The target is a DUF5615 domain-containing protein from the Terrabacteria group.

Target sequence: MRFLIDNNLSPAVAAGLRNQGHDAEHLRDYGLAAAPDEIVLDRARQEQRVLISADTDFGTLLASSGASEPSVLLVRRISGRRAAQIVAILVANLAAVADDLASGAIVVVGEDWLRVRPLPILRGK

Starting nanobody, numbered sequentially along its chain: QVQLVESGGGSVQAGGSLRLSCAASGSILSIKLMGWYRQAPGKQRELVAAISSKGTTIYADFVKGRFTISRDNAKNTVYLQMNSLKPEDTAVYYCKALIRTSADDELYRNYWGQGTQVTVSS

Backbone model:
């Protein structure tokens, strides 16, 4: 799959995903390390990449905008974890959510749980 | 209230085959992912193979085409066909499943079986 790794995760996460056969790029390599979340989301959408981040604000932004892309994979409880541990968590769960991420979704990965919400997030009826 | 029960473990000579089964039961709305992990004495538990509800599969590199994971969604059961077994495959094999038990959201939790022993003698 094609990924964009947010600056709150190490570039080693992108390298680890590449070693697993994915097309992963890190936001730092685009010079966007300090960019607002809206700019980061727009870049992921433009490049047809799933955004991987530890920042839950991306889910809120997608819900408020009504957008159908990009898909976002949010990783919780990364404090104290090495990049290899984060890659292991991602790899272990990607088979479960690959189709959801391809169709447009917000996926949240916790310590021993997973949540999937299809995009767009609809309000009202 | 969810239980995972493994079966099919045992002893076999190198080059032999075994088929593991794991059935999930209890209060289950859906199962997003089922898979197998293994742990040899003194080693960390490691992923062997996993399969999604839609048939997407992952295999560890050490499998090298020797194992095949499959799934019967109607029975909430996952299988691991293990061929060309090597002494290095000796371990306790654990079933894991990512299961939704509530209709309130798309929250899935991990559940583990108790493990089944696989022993491959040279």
């Amino acid at each position: 799959m094609r990924f964009l790794i947010d600056n709150n995760l190490s570039p080693a996460v992108a390298a680890g995903l590449r070693n697993q056969g994915h097309d992963a790029e890190h936001l730092r390599d685009y010079g966007l390390a300090a960019a607002p979340d809206e700019i980061v989301l727009d870049r992921a959408r433009q490049e047809q990449r799933v955004l991987i981040s530890a920042d839950t604000d991306f889910g809120t932004l997608l819900a408020s905008s009504g957008a159908s892309e990009p898909s976002v994979l949010l990783v919780r409880r990364i404090s104290g974890r090495r990049a290899a541990q984060i890659v292991a968590i991602l790899v272990a769960n990607l088979a479960a959510v690959a189709d959801d991420l391809a169709s447009g979704a917000i996926v949240v990965v916790g310590e021993d749980w997973l949540r999937v919400r299809p995009l767009p997030i609809l309000r009202g009826k | 209230q969810v239980q995972l029960v493994e079966s099919g473990g045992g002893s076999v000579q190198a080059g032999g085959s075994l088929r593991l089964s794991c059935a999930a039961s209890g209060s289950i709305l859906s199962i997003k992912l089922m898979g197998w992990y293994r742990q040899a004495p003194g080693k960390q538990r490691e992923l062997v193979a996993a399969i999604s509800s839609k048939g997407t599969t992952i295999y560890a590199d050490f499998v090298k085409g020797r194992f095949t994971i499959s799934r019967d969604n109607a029975k909430n059961t996952v299988y691991l066909q293990m061929n060309s077994l090597k002494p290095e495959d000796t371990a306790v094999y654990y079933c894991k499943a990512l299961i939704r038990t509530s209709a309130d959201d798309e929250l899935y939790r991990n559940y583990w079986g108790q493990g089944t022993q696989v022993t491959v003698s040279s």

All structures and binding effects here are computed rather than measured.

## Variant 1: K54S and T56I

In the binder's CDR2, K54 rests against target D99 and T56 against target A95, both helical residues. Which way does binding move with K54S and T56I?

Upward, the prediction says, and both edits are kept. S54 hydrogen-bonds to D99, while I56 still lies against A95. A short hydroxyl plausibly suits the carboxylate, and isoleucine the alanine's methyl group, though neither edit can be credited alone.

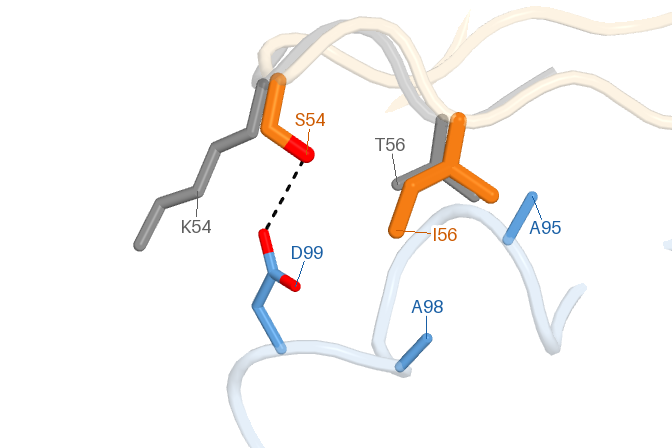
T56I and K54S beside target A95, A98 and D99, with old side chains gray, new ones orange and target residues blue. Dashes in these pictures mark polar contacts in a single prediction; the text counts only contacts that most of the models share.

## Variant 2: I56Y and L107V

Binder I56 contacts target A95, and L107 in CDR3 leans on target strand residue W113. Are I56Y and L107V together beneficial, detrimental or neutral?

They are predicted to be detrimental relative to the best design so far, and are dropped. Y56 still meets A95, and V107 touches both W113 and R115 of the target. With no contact lost, the cause is unclear.

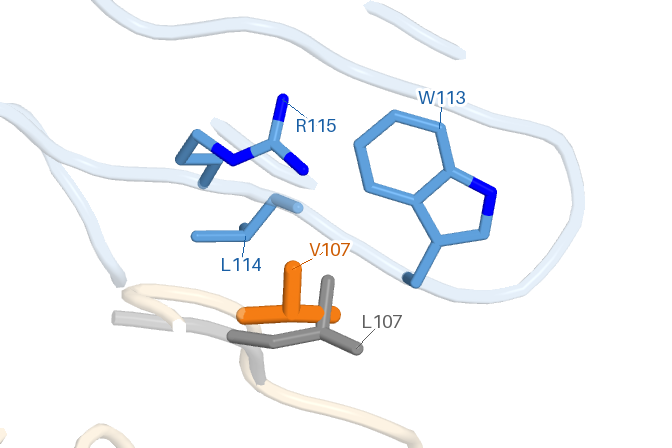
L107V beside target W113, L114 and R115.

## Variant 3: L33P and S52F

L33 in the binder's CDR1 covers target A95 and A96, which S52 in CDR2 only grazes. Could L33P and S52F boost binding?

No, predicted binding falls sharply, and neither edit is kept. The binder cannot be placed reliably, so its new contacts are unknown. Proline may distort CDR1, or phenylalanine may crowd the target helix.

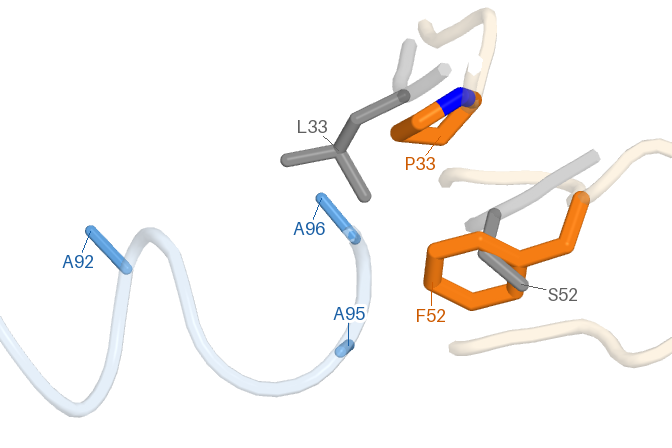
L33P and S52F beside target A92, A95 and A96.

## Variant 4: K32R and S52W

K32 in the binder's CDR1 lies against target A96 and forms a salt bridge with D100, while binder S52 brushes A95 and A96. What do K32R and S52W do to affinity?

They greatly reduce predicted affinity and are discarded. No trustworthy bound arrangement emerges. Arginine preserves the positive charge, so the bulky tryptophan is the likelier cause, though the edits are not tested separately.

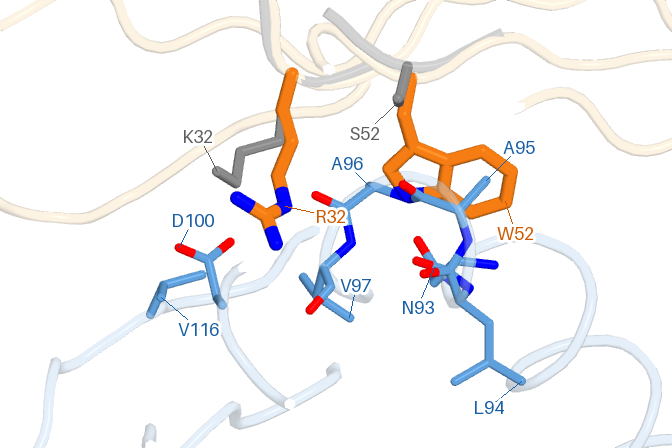
S52W and K32R laid onto the earlier design's pose, near target residues including A95, A96 and D100.

## Variant 5: S52T and N110R

Binder S52 skims target A95 and A96, and N110 in CDR3 sits against target loop residue D112, their backbones hydrogen-bonded. Do S52T and N110R loosen the binder's hold?

Yes, the modelled hold is much weaker, and both are dropped. T52 presses on the two alanines, and R110 keeps the D112 contacts. Binder L107 gains target R115, but binder L98 and Y108 no longer pack against target L114. Either larger side chain might shift CDR3 along the strand.

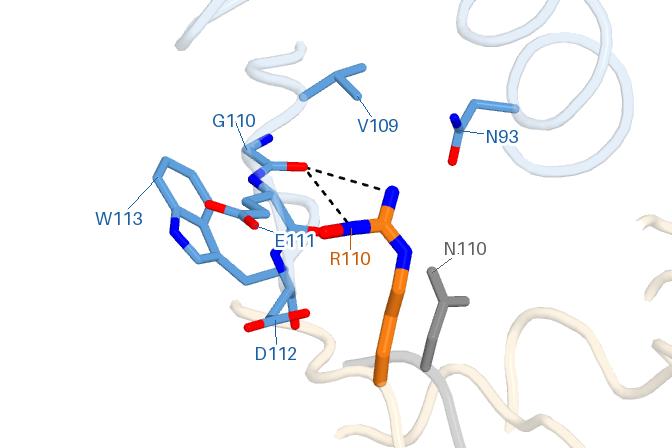
N110R among target residues including E111, D112 and W113.

## Variant 6: L98Y and N110D

L98 in the binder's CDR3 nestles against target L114, and binder N110 contacts target D112 and bonds to its backbone. In which direction do L98Y and N110D move binding?

Computed binding moves downward, so neither stays. Y98 hydrogen-bonds to target N93 and touches W113 and L114, while D110 retains the D112 contacts. Binder K32 loses target A96, and binder Y108 trades packing against L114 for V116. Repulsion between D110 and D112, or displacement by the tyrosine, may outweigh the new contacts.

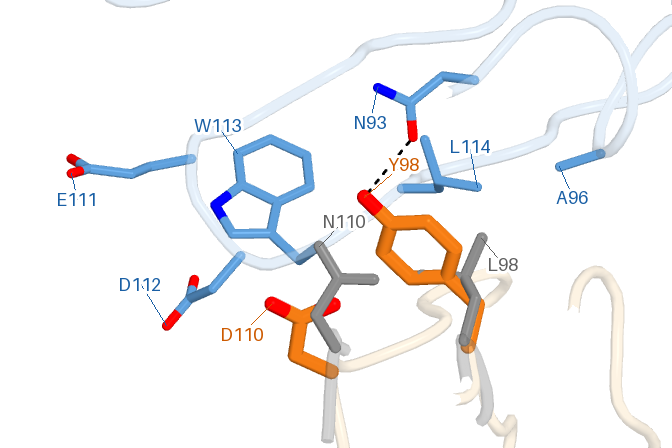
L98Y and N110D near target residues including N93, D112, W113 and L114.

## Variant 7: R109G and N110R

Binder R109 has only faint contact with target D112 and W113, while N110 lies against D112 and pairs with its backbone. Are R109G and N110R helpful, harmful or neutral?

They are predicted to be very harmful and are rejected. G109 remains peripheral. R110 keeps its contacts and adds a salt bridge to D112 and a hydrogen bond to the target's E111 backbone, and binder L107 gains target R115. These gains do not explain the result, although glycine might make CDR3 too flexible.

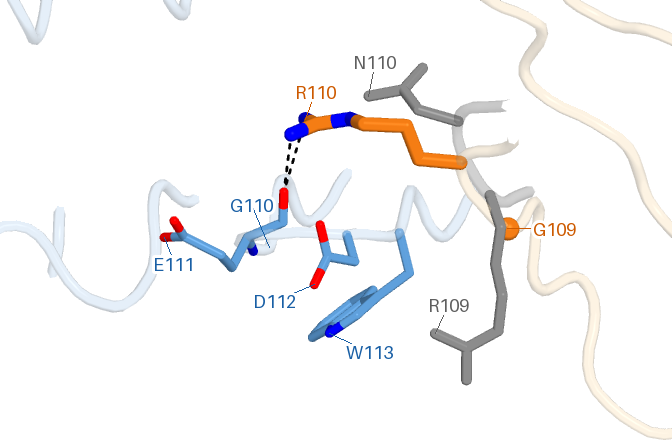
N110R and R109G beside target G110, E111, D112 and W113.

## Variant 8: I31V and D105E

Neither I31 in the binder's CDR1 nor D105 in CDR3 touches the target consistently. Could I31V and D105E strengthen binding?

Yes, binding is expected to improve, and both edits carry forward. V31 still has no stable contact, while E105 just reaches target R115. Binder Y108 stops packing against target L114, and binder E106 comes near the similarly charged target D100. The longer glutamate may bring its charge closer to R115, but the contacts offer only a weak explanation.

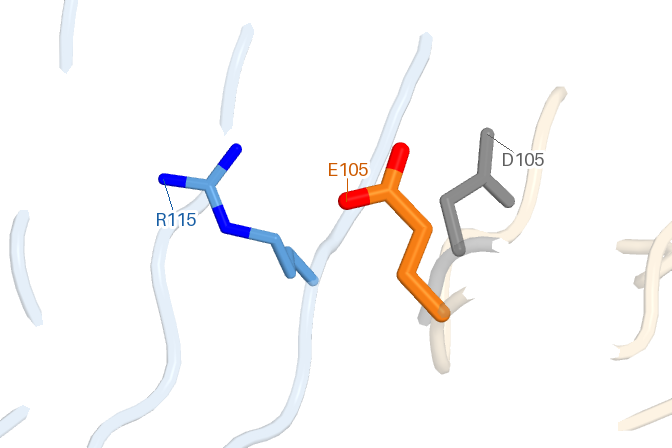
D105E beside target R115.

## Variant 9: I58T and D104G

I58 in the binder's CDR2 rests on target V91 and A95, while D104 in CDR3 has no lasting target contact. Do I58T and D104G weaken the hold?

No, the predicted hold becomes firmer, and both join the best design so far. T58 only grazes V91 and A95, and G104 makes no regular contact, so the contacts do not account for the gain. Threonine may ease crowding, or glycine may help CDR3 turn.

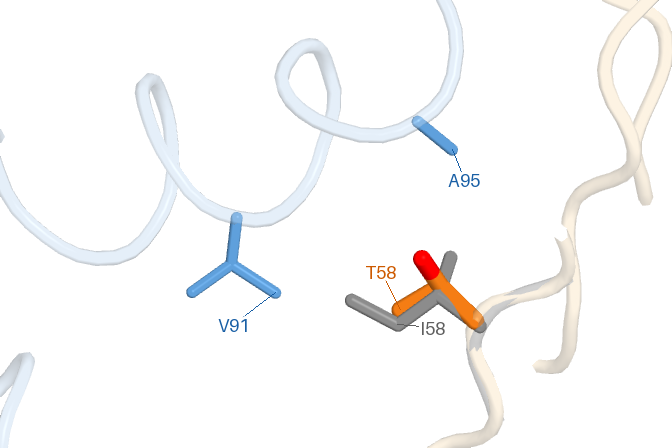
I58T beside target V91 and A95.

## Variant 10: S52Y and I56R

Binder S52 lightly touches target A95 and A96, and binder I56 sits against A95. What happens to affinity with S52Y and I56R?

Computed affinity drops steeply, and neither is retained. Y52 lies on both alanines and hydrogen-bonds to the A95 backbone, while R56 forms a salt bridge with target D99. However, binder K32 loses A96, L33 loses A95, and S54 loses its bond to D99. The larger side chains seem to make their contacts by displacing existing ones.

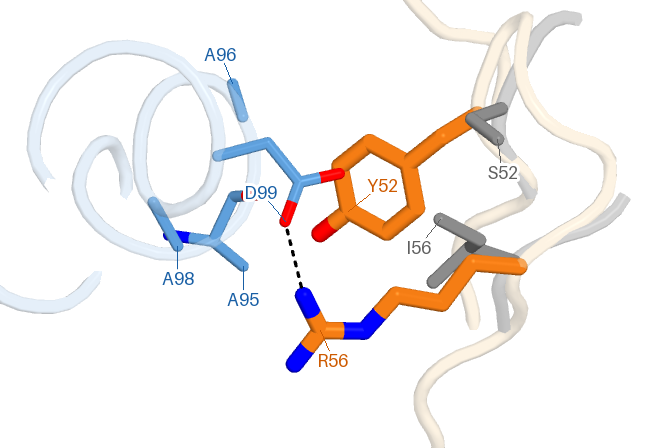
I56R and S52Y near target A95, A96, A98 and D99, with the old binder laid onto the new pose.

## Variant 11: S52M and Y108I

Binder S52 is just within reach of target A95 and A96, and Y108 shares a backbone hydrogen bond with target L114. Where does binding go with S52M and Y108I?

Far downward in the prediction, so both are discarded. The binder's placement is too uncertain to reveal contacts. Methionine may crowd the helix, or isoleucine may alter how CDR3 meets the strand.

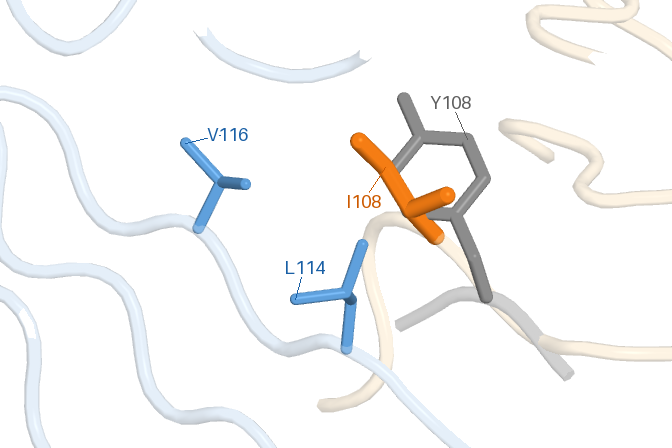
Y108I beside target L114 and V116.

## Variant 12: L98V and L107I

Binder L98 contacts target L114, and binder L107 contacts target W113. Are L98V and L107I beneficial, detrimental or neutral?

They are computed to be strongly detrimental, and both leucines stay. V98 still meets L114, but I107 rests on target R115 instead of W113. Binder E106 loses its packing against target V116 and its proximity to D100. Valine and isoleucine branch closer to the backbone than leucine, which may fit this strand poorly despite their similar hydrophobicity.

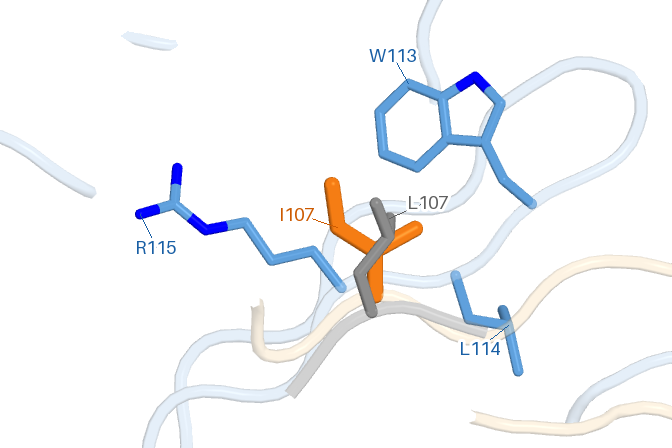
L107I beside target W113, L114 and R115.

## Variant 13: T58V and R109H

In the best design so far, binder T58 brushes target V91 and A95, and binder R109 now forms a salt bridge with target D112. Could T58V and R109H boost binding?

No, predicted binding stays about level, and the edits are not adopted. V58 touches as lightly as threonine, while H109 gives up the salt bridge and lies against target W113. That contact may compensate, or the bridge may contribute little.

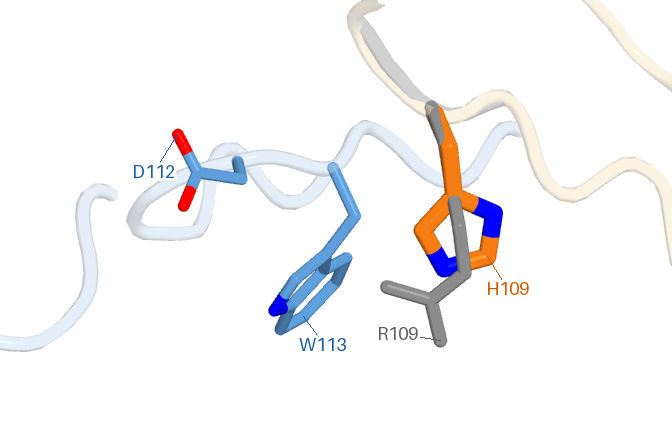
R109H beside target D112 and W113.

## Variant 14: S54Y and T58I

Binder S54 hydrogen-bonds to target D99, and binder T58 skims target V91 and A95. What do S54Y and T58I do to affinity?

They lower modelled affinity and are dropped. Y54 touches D99 without the hydrogen bond, I58 again presses on V91 and A95, and binder L33 loses A95. Both the missing bond and the added bulk beside the helix could contribute.

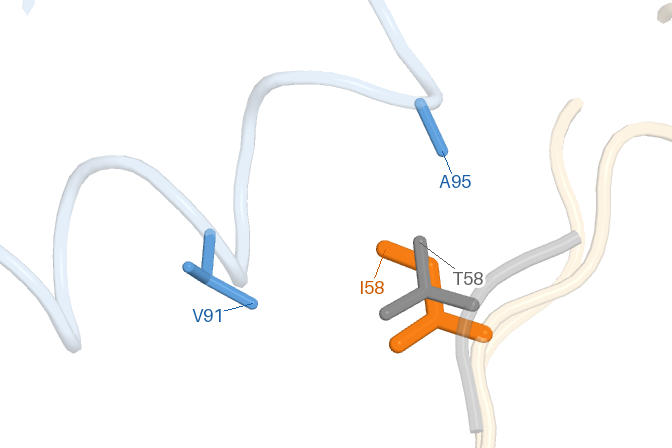
T58I beside target V91 and A95.

## Variant 15: L33Y and S54Y

Binder L33 lies across target A95 and A96, and binder S54 hydrogen-bonds to target D99. Do L33Y and S54Y reduce the binder's hold?

Yes, the predicted hold is far weaker, and neither is kept. No dependable complex is obtained. Two aromatic rings may be too large for this closely approached helix.

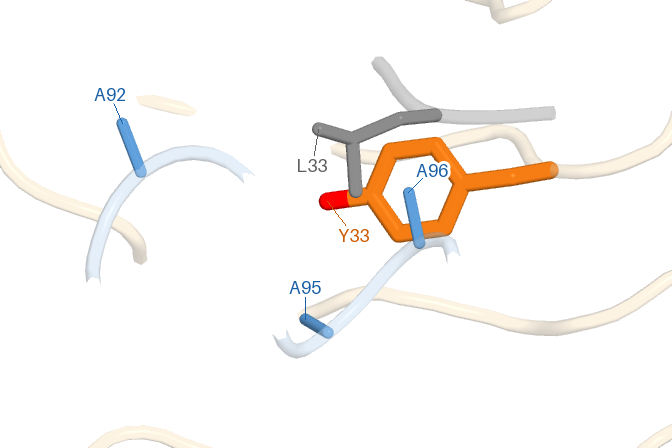
L33Y beside target A92, A95 and A96.

## What the predictions favor

The best design overall is variant 9, carrying I31V, K54S, T56I, I58T, D104G and D105E. It is predicted to bind far better than the start, with a confidently modelled interface.

Final sequence: QVQLVESGGGSVQAGGSLRLSCAASGSILSVKLMGWYRQAPGKQRELVAAISSSGITTYADFVKGRFTISRDNAKNTVYLQMNSLKPEDTAVYYCKALIRTSAGEELYRNYWGQGTQVTVSS

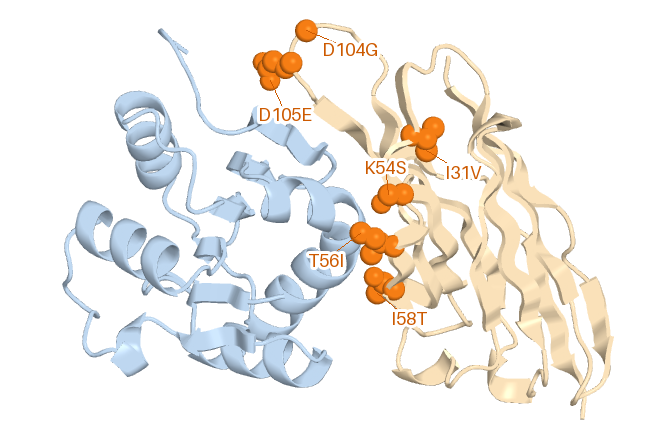
The final complex, with the target pale blue, the binder pale orange and side chains that differ from the start as orange spheres.

Because every variant pairs two edits, preferences at single positions are inferences. Against the target helix, the predictions favor aliphatic side chains over the alanines, with binder L33 on A95 and A96 and binder I56 on A95. The target's acids take polar partners: binder K32 bridges to D100, and the small S54 hydrogen-bonds to D99. Binder position 58 appears to need only light contact.

Along the target strand and adjoining loop, binder E106, Y108 and N110 form backbone hydrogen bonds with target V116, L114 and D112, respectively. Leucines at binder positions 98 and 107 are favored against target L114 and W113. Binder E105 and R109 pair with the opposite charges of target R115 and D112, though the R109 bridge looks replaceable.

The predictions most consistently disfavor enlarging binder S52, since every variant that does so fares far worse. They also argue against aromatic rings at binder positions 33, 54 and 56, and against replacing L98, L107 or N110, even when the replacement adds contacts.